The target is an acylphosphatase from rosids, with this sequence: MATPQASGDSSQPSQAKTVRVVIKGRVQGVFYRNWTIENATQLGLKGWVRNRRDGSVEALFSGSPDSVQEMEQRCRRGPPAAMVTGLQVFPSNEDPGTGFERKPTV

The starting design is an 80-residue minibinder: SKEKILKKELEKKLKEFKSEDAQEAIKFAVKLMKEEGARKFDFKKAEKLYSKNFSKKIVKRILKVLREMRKLVIKLGLSQ

Predicted complex (target, then binder):
């Protein structure tokens, strides 16, 4: 019987993944933030979403790696009225807080 | 200028709503009217979208404003 490797294998079950995403396109005025809150809550993610004055939407997602990955894929489509033209993902160590919230525009 | 007239009237209408979401939806719709054509603005599609996010009363108010803004965009020749 194979002995499991100690490194790498122990990180998945207990490790939250946190990413910050910047979503570009026709993404404001189409209820992207409300859609994001709904979807992140369904996936059990913590973090936040906000509009930026440059027209993009920015979010922080924290949770299981699978849930974070699923949320990233959903953000590439967005709500039906959105037209996403770009999505940038950045690793983050930011404290995601205790829920998923909507932050003021910056 | 004609753009300033539109902006001033838009700002006046936005003050009728407390909700940032309602204000942003109206701004976006007016932008679409200017960029893609005010005459072809799809009010049915807008109503369906807004109904998912606002009460029926608020949706009616938004659509009324958008009809008024459409007329103004057309009158000012700002739609292409």

All structures and outcomes here are computed by a structure prediction model, not measured, so real binding may differ.

What happens when the binder's Glu20 is changed to Ile? In the starting design, the first baseline, this helix 2 residue forms salt bridges with the target's Arg33 and Arg102 and a hydrogen bond to its Thr105.

Result: The design is predicted to bind far worse, and Glu20 stays. The binder cannot be placed reliably on the target, probably because a hydrocarbon side chain offers the arginines neither charge nor hydrogen bonds.

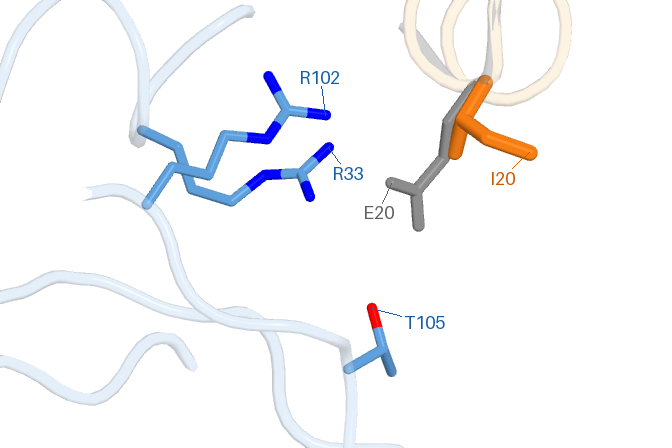
Glu20 to Ile, laid onto the starting design's pose, with the old side chain gray, the new one orange and the target's Arg33, Arg102 and Thr105 blue. Throughout, dashed lines are the polar contacts of just the one model drawn; the text counts only contacts that most of the models share.

How does the binder fare with Phe28 to Leu? The Phe ring, on helix 2, rests against the target's Arg26, Gly29 and Val30.

Result: Predicted binding is much stronger, and this design becomes the baseline. Leu28 still meets Arg26 and Gly29 but no longer Val30, while the binder's Asp21 gains contact with the target's Phe31. A smaller hydrophobic side chain may let the helix settle more comfortably against this target loop.

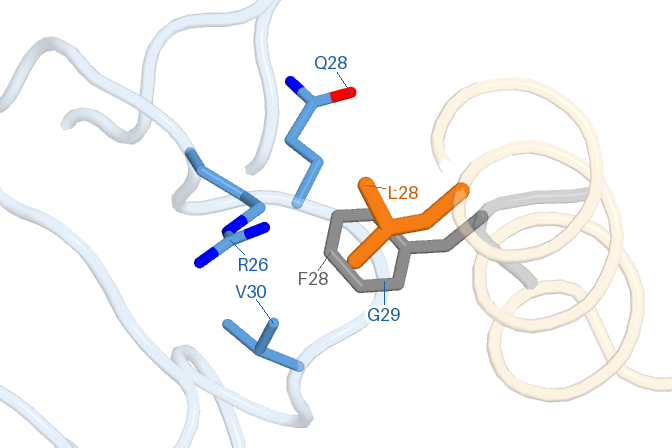
Phe28 to Leu, with the target's Arg26, Gln28, Gly29 and Val30.

What does Leu32 to Glu do? In the baseline, this binder residue lies one turn further along helix 2, against the target's Arg26.

Result: The predicted loss is large, so Leu32 is kept. Glu32 forms a salt bridge with Arg26, but the binder's Glu36 loses its own bridge to that arginine. The replacement seems merely to move a charge pair while giving up hydrophobic packing.

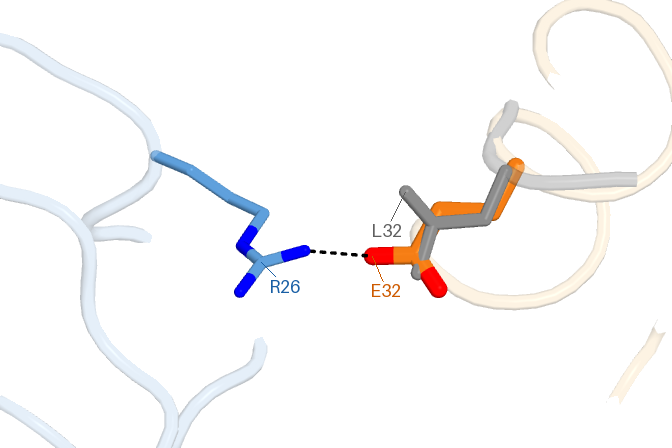
Leu32 to Glu, beside the target's Arg26.

On helix 3 of the binder, what is the effect of Leu49 to Phe? The Leu sits against the target's Phe31 and Ala81.

Result: The replacement is predicted to impair binding severely and is dropped. Phe49 keeps those partners and also reaches the target's Val30, so the contacts alone do not explain the loss. The rigid ring may fit this space less well than Leu.

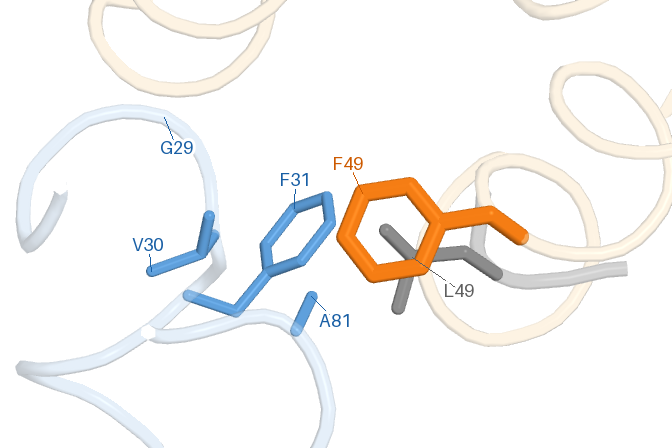
Leu49 to Phe, with the target's Gly29, Val30, Phe31 and Ala81.

What follows from Leu32 to Gln? This puts a neutral, polar side chain where the binder's Leu leans on the target's Arg26.

Result: Predicted binding is far weaker, and the baseline stands. No dependable arrangement of the complex emerges. Taken with the Glu design, this suggests that the position needs nonpolar character, perhaps to cover the hydrocarbon stem of the arginine.

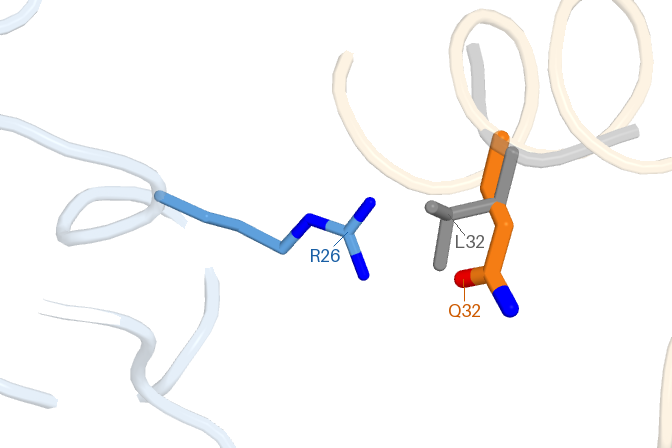
Leu32 to Gln, beside the target's Arg26.

How does Tyr50 to Ser affect the design? The binder's Tyr50, on helix 3, packs against the target's Phe31.

Result: This design is predicted to bind much worse, and Tyr50 remains. Ser50 only grazes Phe31, although the binder's Ala25 now lies against that ring. Ser is probably too short and polar to replace the broad aromatic surface of Tyr.

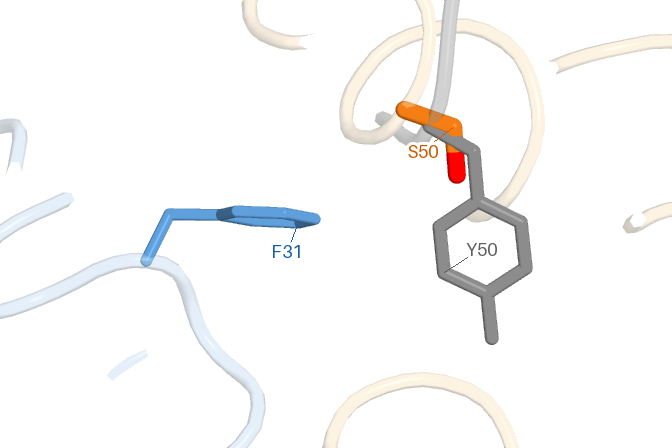
Tyr50 to Ser, beside the target's Phe31.

What comes of Leu49 to Trp, at the binder position that touches the target's Phe31 and Ala81?

Result: There is a large predicted loss, and Leu49 is retained. The modelled complex is too uncertain to read contacts from. Since Phe and Trp both fare poorly, the site appears to suit a compact aliphatic side chain better than a bulky ring.

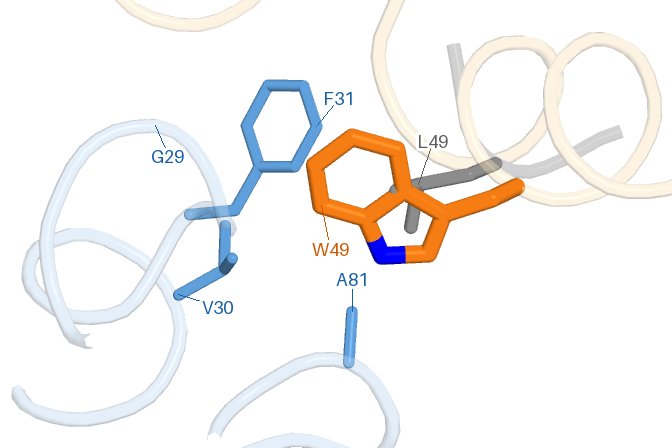
Leu49 to Trp, with the target's Gly29, Val30, Phe31 and Ala81.

What happens with Asn53 to Gly? Asn53, on helix 3, is another of the binder residues lying against the target's Phe31.

Result: Predicted binding is much weaker, so the replacement is set aside. The binder finds no well-defined position on the target. Gly removes the side chain that meets Phe31 and also tends to loosen helices, and either effect could contribute.

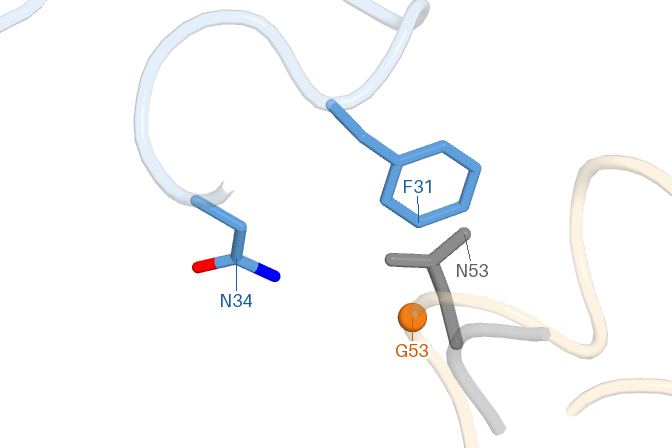
Asn53 to Gly, with the target's Phe31 and Asn34.

What about Asn53 to His? Here a small ring takes the place of the binder's amide next to the target's Phe31.

Result: The replacement is predicted to improve binding, and His53 joins Leu28 in the baseline. Its partner is still Phe31. The likely benefit is a better contact, since a flat imidazole offers an aromatic neighbour more surface while remaining fairly polar.

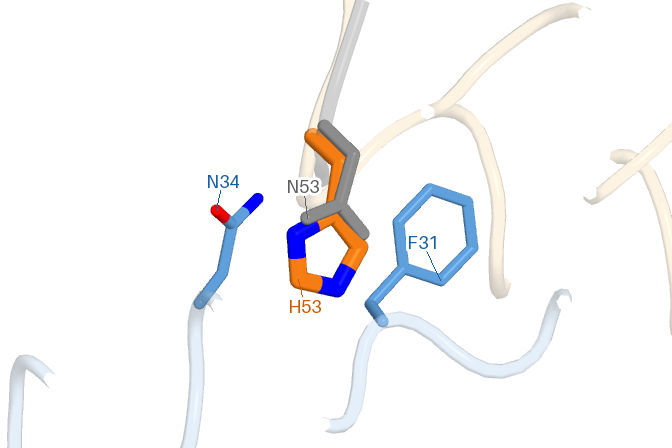
Asn53 to His, with the target's Phe31 and Asn34.

How does the binder respond to Met33 to Ile? Its Met33 is on helix 2 and has no consistent contact with the target.

Result: Predicted binding is about the same, and the baseline keeps Met33. Ile33 does not engage the target either, which is probably why this exchange of hydrophobic side chains matters little.

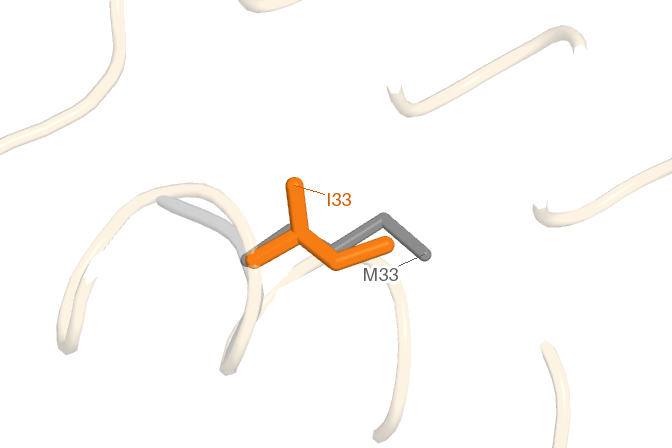
Met33 to Ile, with no target residue near enough to be drawn.

What is the effect of Glu20 to Gly? In the current baseline, the binder's Glu20 pairs with the target's Arg33 and Arg102.

Result: The design is predicted to bind worse and is not carried forward. Gly20 makes no lasting contact with the target. As with Ile, the missing negative charge is the likely cause.

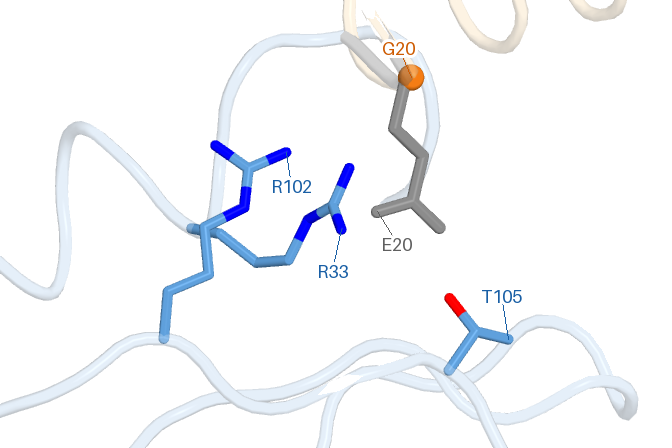
Glu20 to Gly, with the target's Arg33, Arg102 and Thr105.

How does Glu20 to Tyr compare with the baseline? A ring bearing a hydroxyl replaces the binder's carboxylate that bridges the target's Arg33 and Arg102.

Result: A large predicted loss leaves Glu20 in place. Aromatic rings can interact favorably with arginine, but Tyr20 finds no steady partner on the target. Added surface apparently does not make up for the salt bridges.

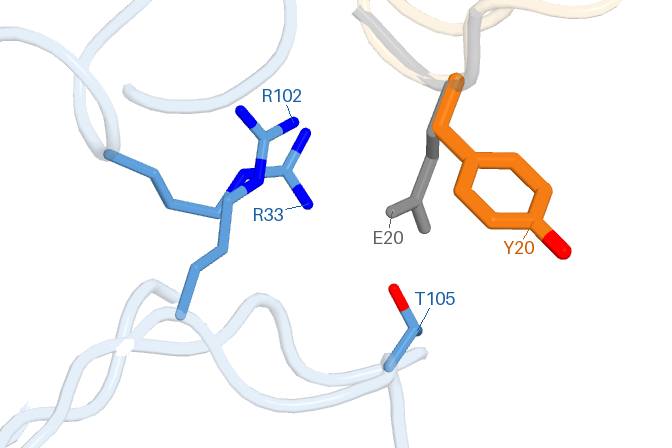
Glu20 to Tyr, with the target's Arg33, Arg102 and Thr105.

What does Leu32 to Trp do? In this baseline, the binder's Leu32 only brushes the target's Arg26.

Result: It is predicted to impair binding greatly, and Leu32 stays. The binder's placement becomes unreliable. With Glu, Gln and Trp all unfavorable, size and shape seem to matter along with nonpolar character. So light a contact does not fully explain the loss, and Leu32 may also support the binder's own fold.

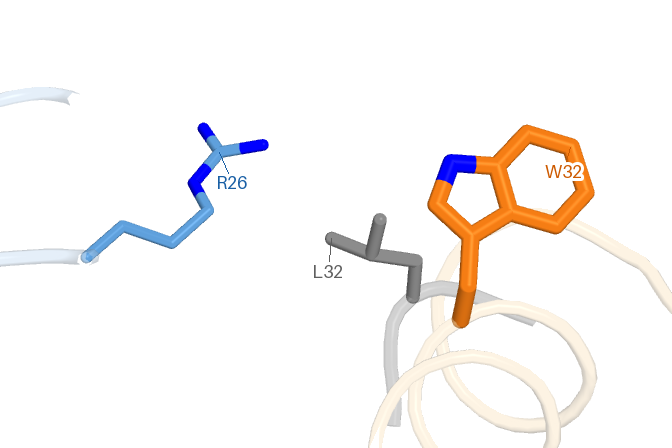
Leu32 to Trp, beside the target's Arg26.

What comes of Glu20 to Ala? A small, helix-favoring residue now occupies the binder position that forms salt bridges with the target's Arg33 and Arg102.

Result: Predicted binding is far weaker, and the baseline is unchanged. Ala20 makes only a glancing contact with Arg102. Because Ala suits a helix well, the loss points to the missing carboxylate more than to a disturbed backbone.

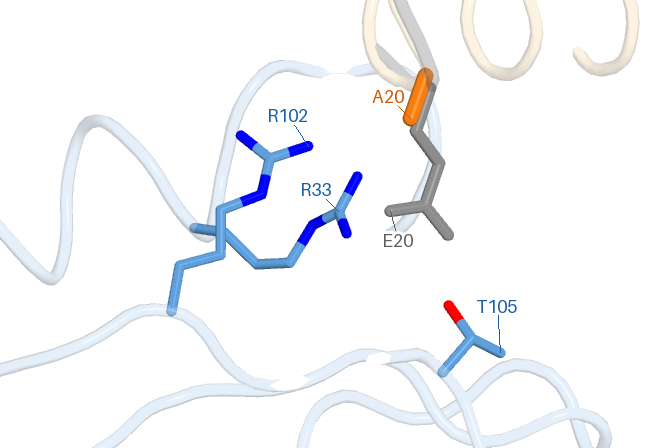
Glu20 to Ala, with the target's Arg33, Arg102 and Thr105.

How does the binder fare with Glu24 to Asp? In the baseline, this helix 2 residue is only lightly in touch with the target's Gln28, Gly29, Arg33 and Asn51.

Result: There is a predicted gain, and Asp24 enters the baseline alongside Leu28 and His53. It forms a salt bridge with Arg33 and a hydrogen bond to Asn51, as Glu24 does in the starting design, while the binder's Glu20 loses its bridge to the target's Arg102. Shorter by one methylene, Asp may hold the same charge at a more suitable distance.

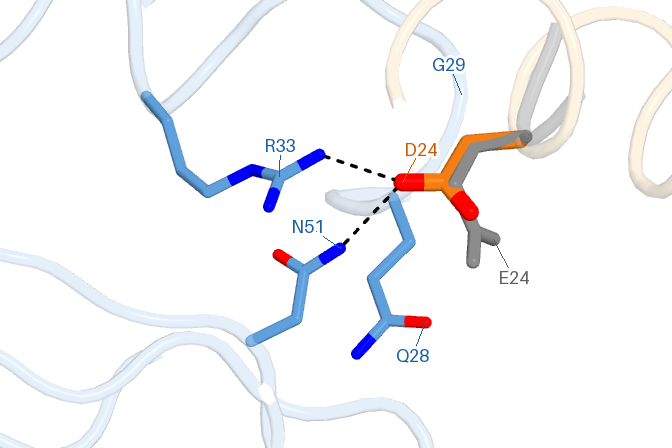
Glu24 to Asp, with the target's Gln28, Gly29, Arg33 and Asn51.

What follows from Glu3 to Lys? This reverses a charge on the binder's helix 1, at a residue with no regular target contact.

Result: The design is predicted to bind about as well as the baseline, which keeps Glu3. Lys3 also has no steady partner on the target, so the charge at this position seems to have little bearing on the interface.

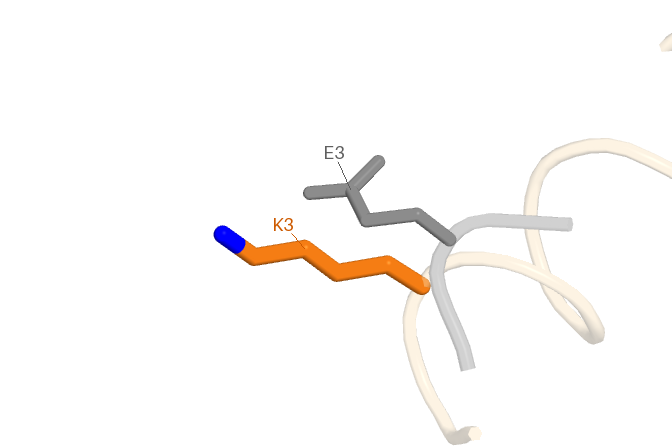
Glu3 to Lys, with no target residue close enough to show.

What happens with Glu20 to His? The binder's Glu20 now has a salt bridge with the target's Arg33 and a hydrogen bond to its Thr105.

Result: Predicted binding is weaker, and Glu20 is retained. His20 just skims the target's Arg33 and Arg102. His can form hydrogen bonds but lacks the negative charge this site appears to need. The contacts do not explain why His and Gly cost less than Ile, Tyr and Ala.

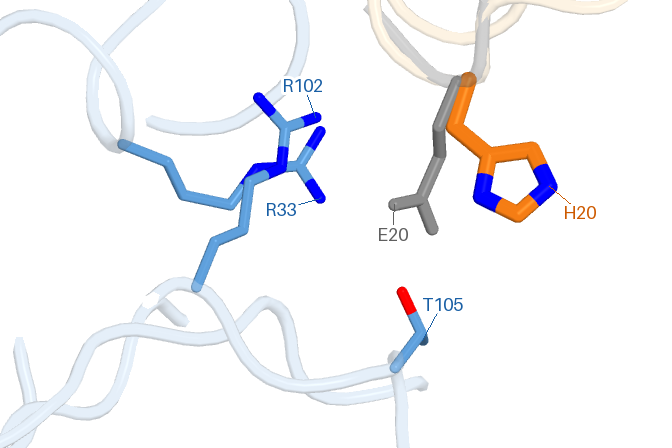
Glu20 to His, with the target's Arg33, Arg102 and Thr105.

What is the effect of Ala25 to Leu? The binder's Ala25, on helix 2, makes faint contact with the target's Gly29 and Phe31.

Result: The design is predicted to bind much worse, so Ala25 stays. Leu25 presses more fully against Gly29 and Phe31, and that added contact does not itself explain the loss. The larger side chain may crowd the target loop and disturb the fit of its neighbours.

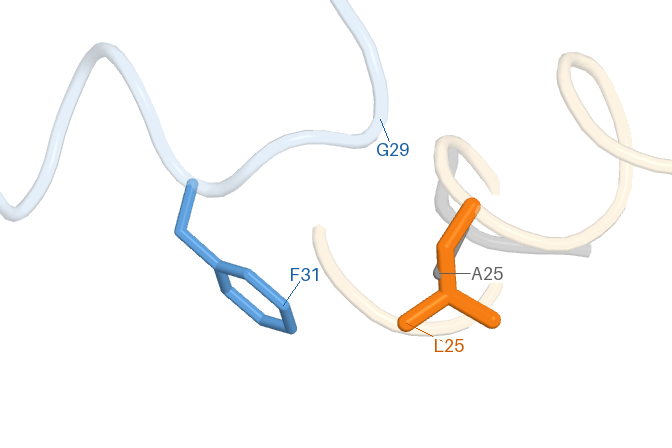
Ala25 to Leu, with the target's Gly29 and Phe31.

The best design overall combines Phe28 to Leu, Asn53 to His and Glu24 to Asp. It is predicted to bind far better than the starting design, and its interface is modelled with confidence. Its sequence is: SKEKILKKELEKKLKEFKSEDAQDAIKLAVKLMKEEGARKFDFKKAEKLYSKHFSKKIVKRILKVLREMRKLVIKLGLSQ

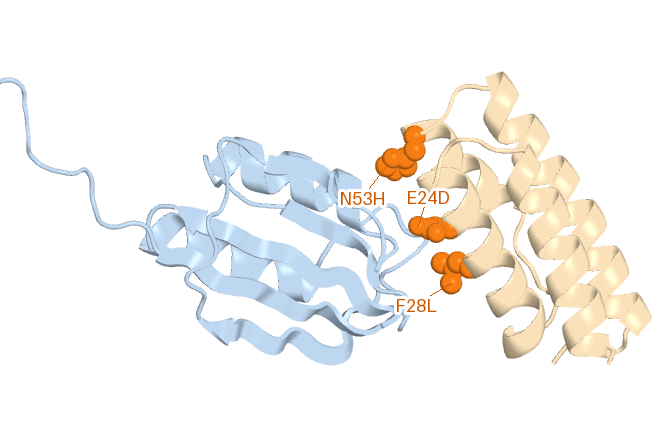
The whole final complex, with the target pale blue, the binder pale orange and the side chains that differ from the start as orange spheres.

Against this target, the predictions favor a binder with an acidic patch on helix 2. The binder's Glu20, Asp21 and Asp24 all form salt bridges with the target's Arg33, and they hydrogen-bond to its Thr105, Asn34 and Asn51 respectively. Asp21 also reaches the target's Arg102 and Phe31. At position 20, Glu is favored over every alternative tried, none of them acidic, and at position 24 the shorter Asp is favored over Glu.

The predictions also favor close packing around the target's Phe31, supplied by the binder's Leu49, Tyr50, His53 and Phe54. Position 49 does best with aliphatic Leu, position 50 with its large ring, and position 53 with the small ring of His. The roles of Asp21 and Phe54 rest on modelled contacts alone, as neither is varied. Facing the target's Arg26 and Gly29, modest nonpolar side chains are preferred: Leu at binder positions 28 and 32, and Ala at 25.

The predictions argue against removing the charge at binder position 20, cutting back the side chains at 50 or 53, making 32 polar, or adding bulk at 25, 28, 32 or 49. A new contact or salt bridge does not by itself bring a predicted gain, and the favored side chains appear to be those that match their site in both size and chemistry.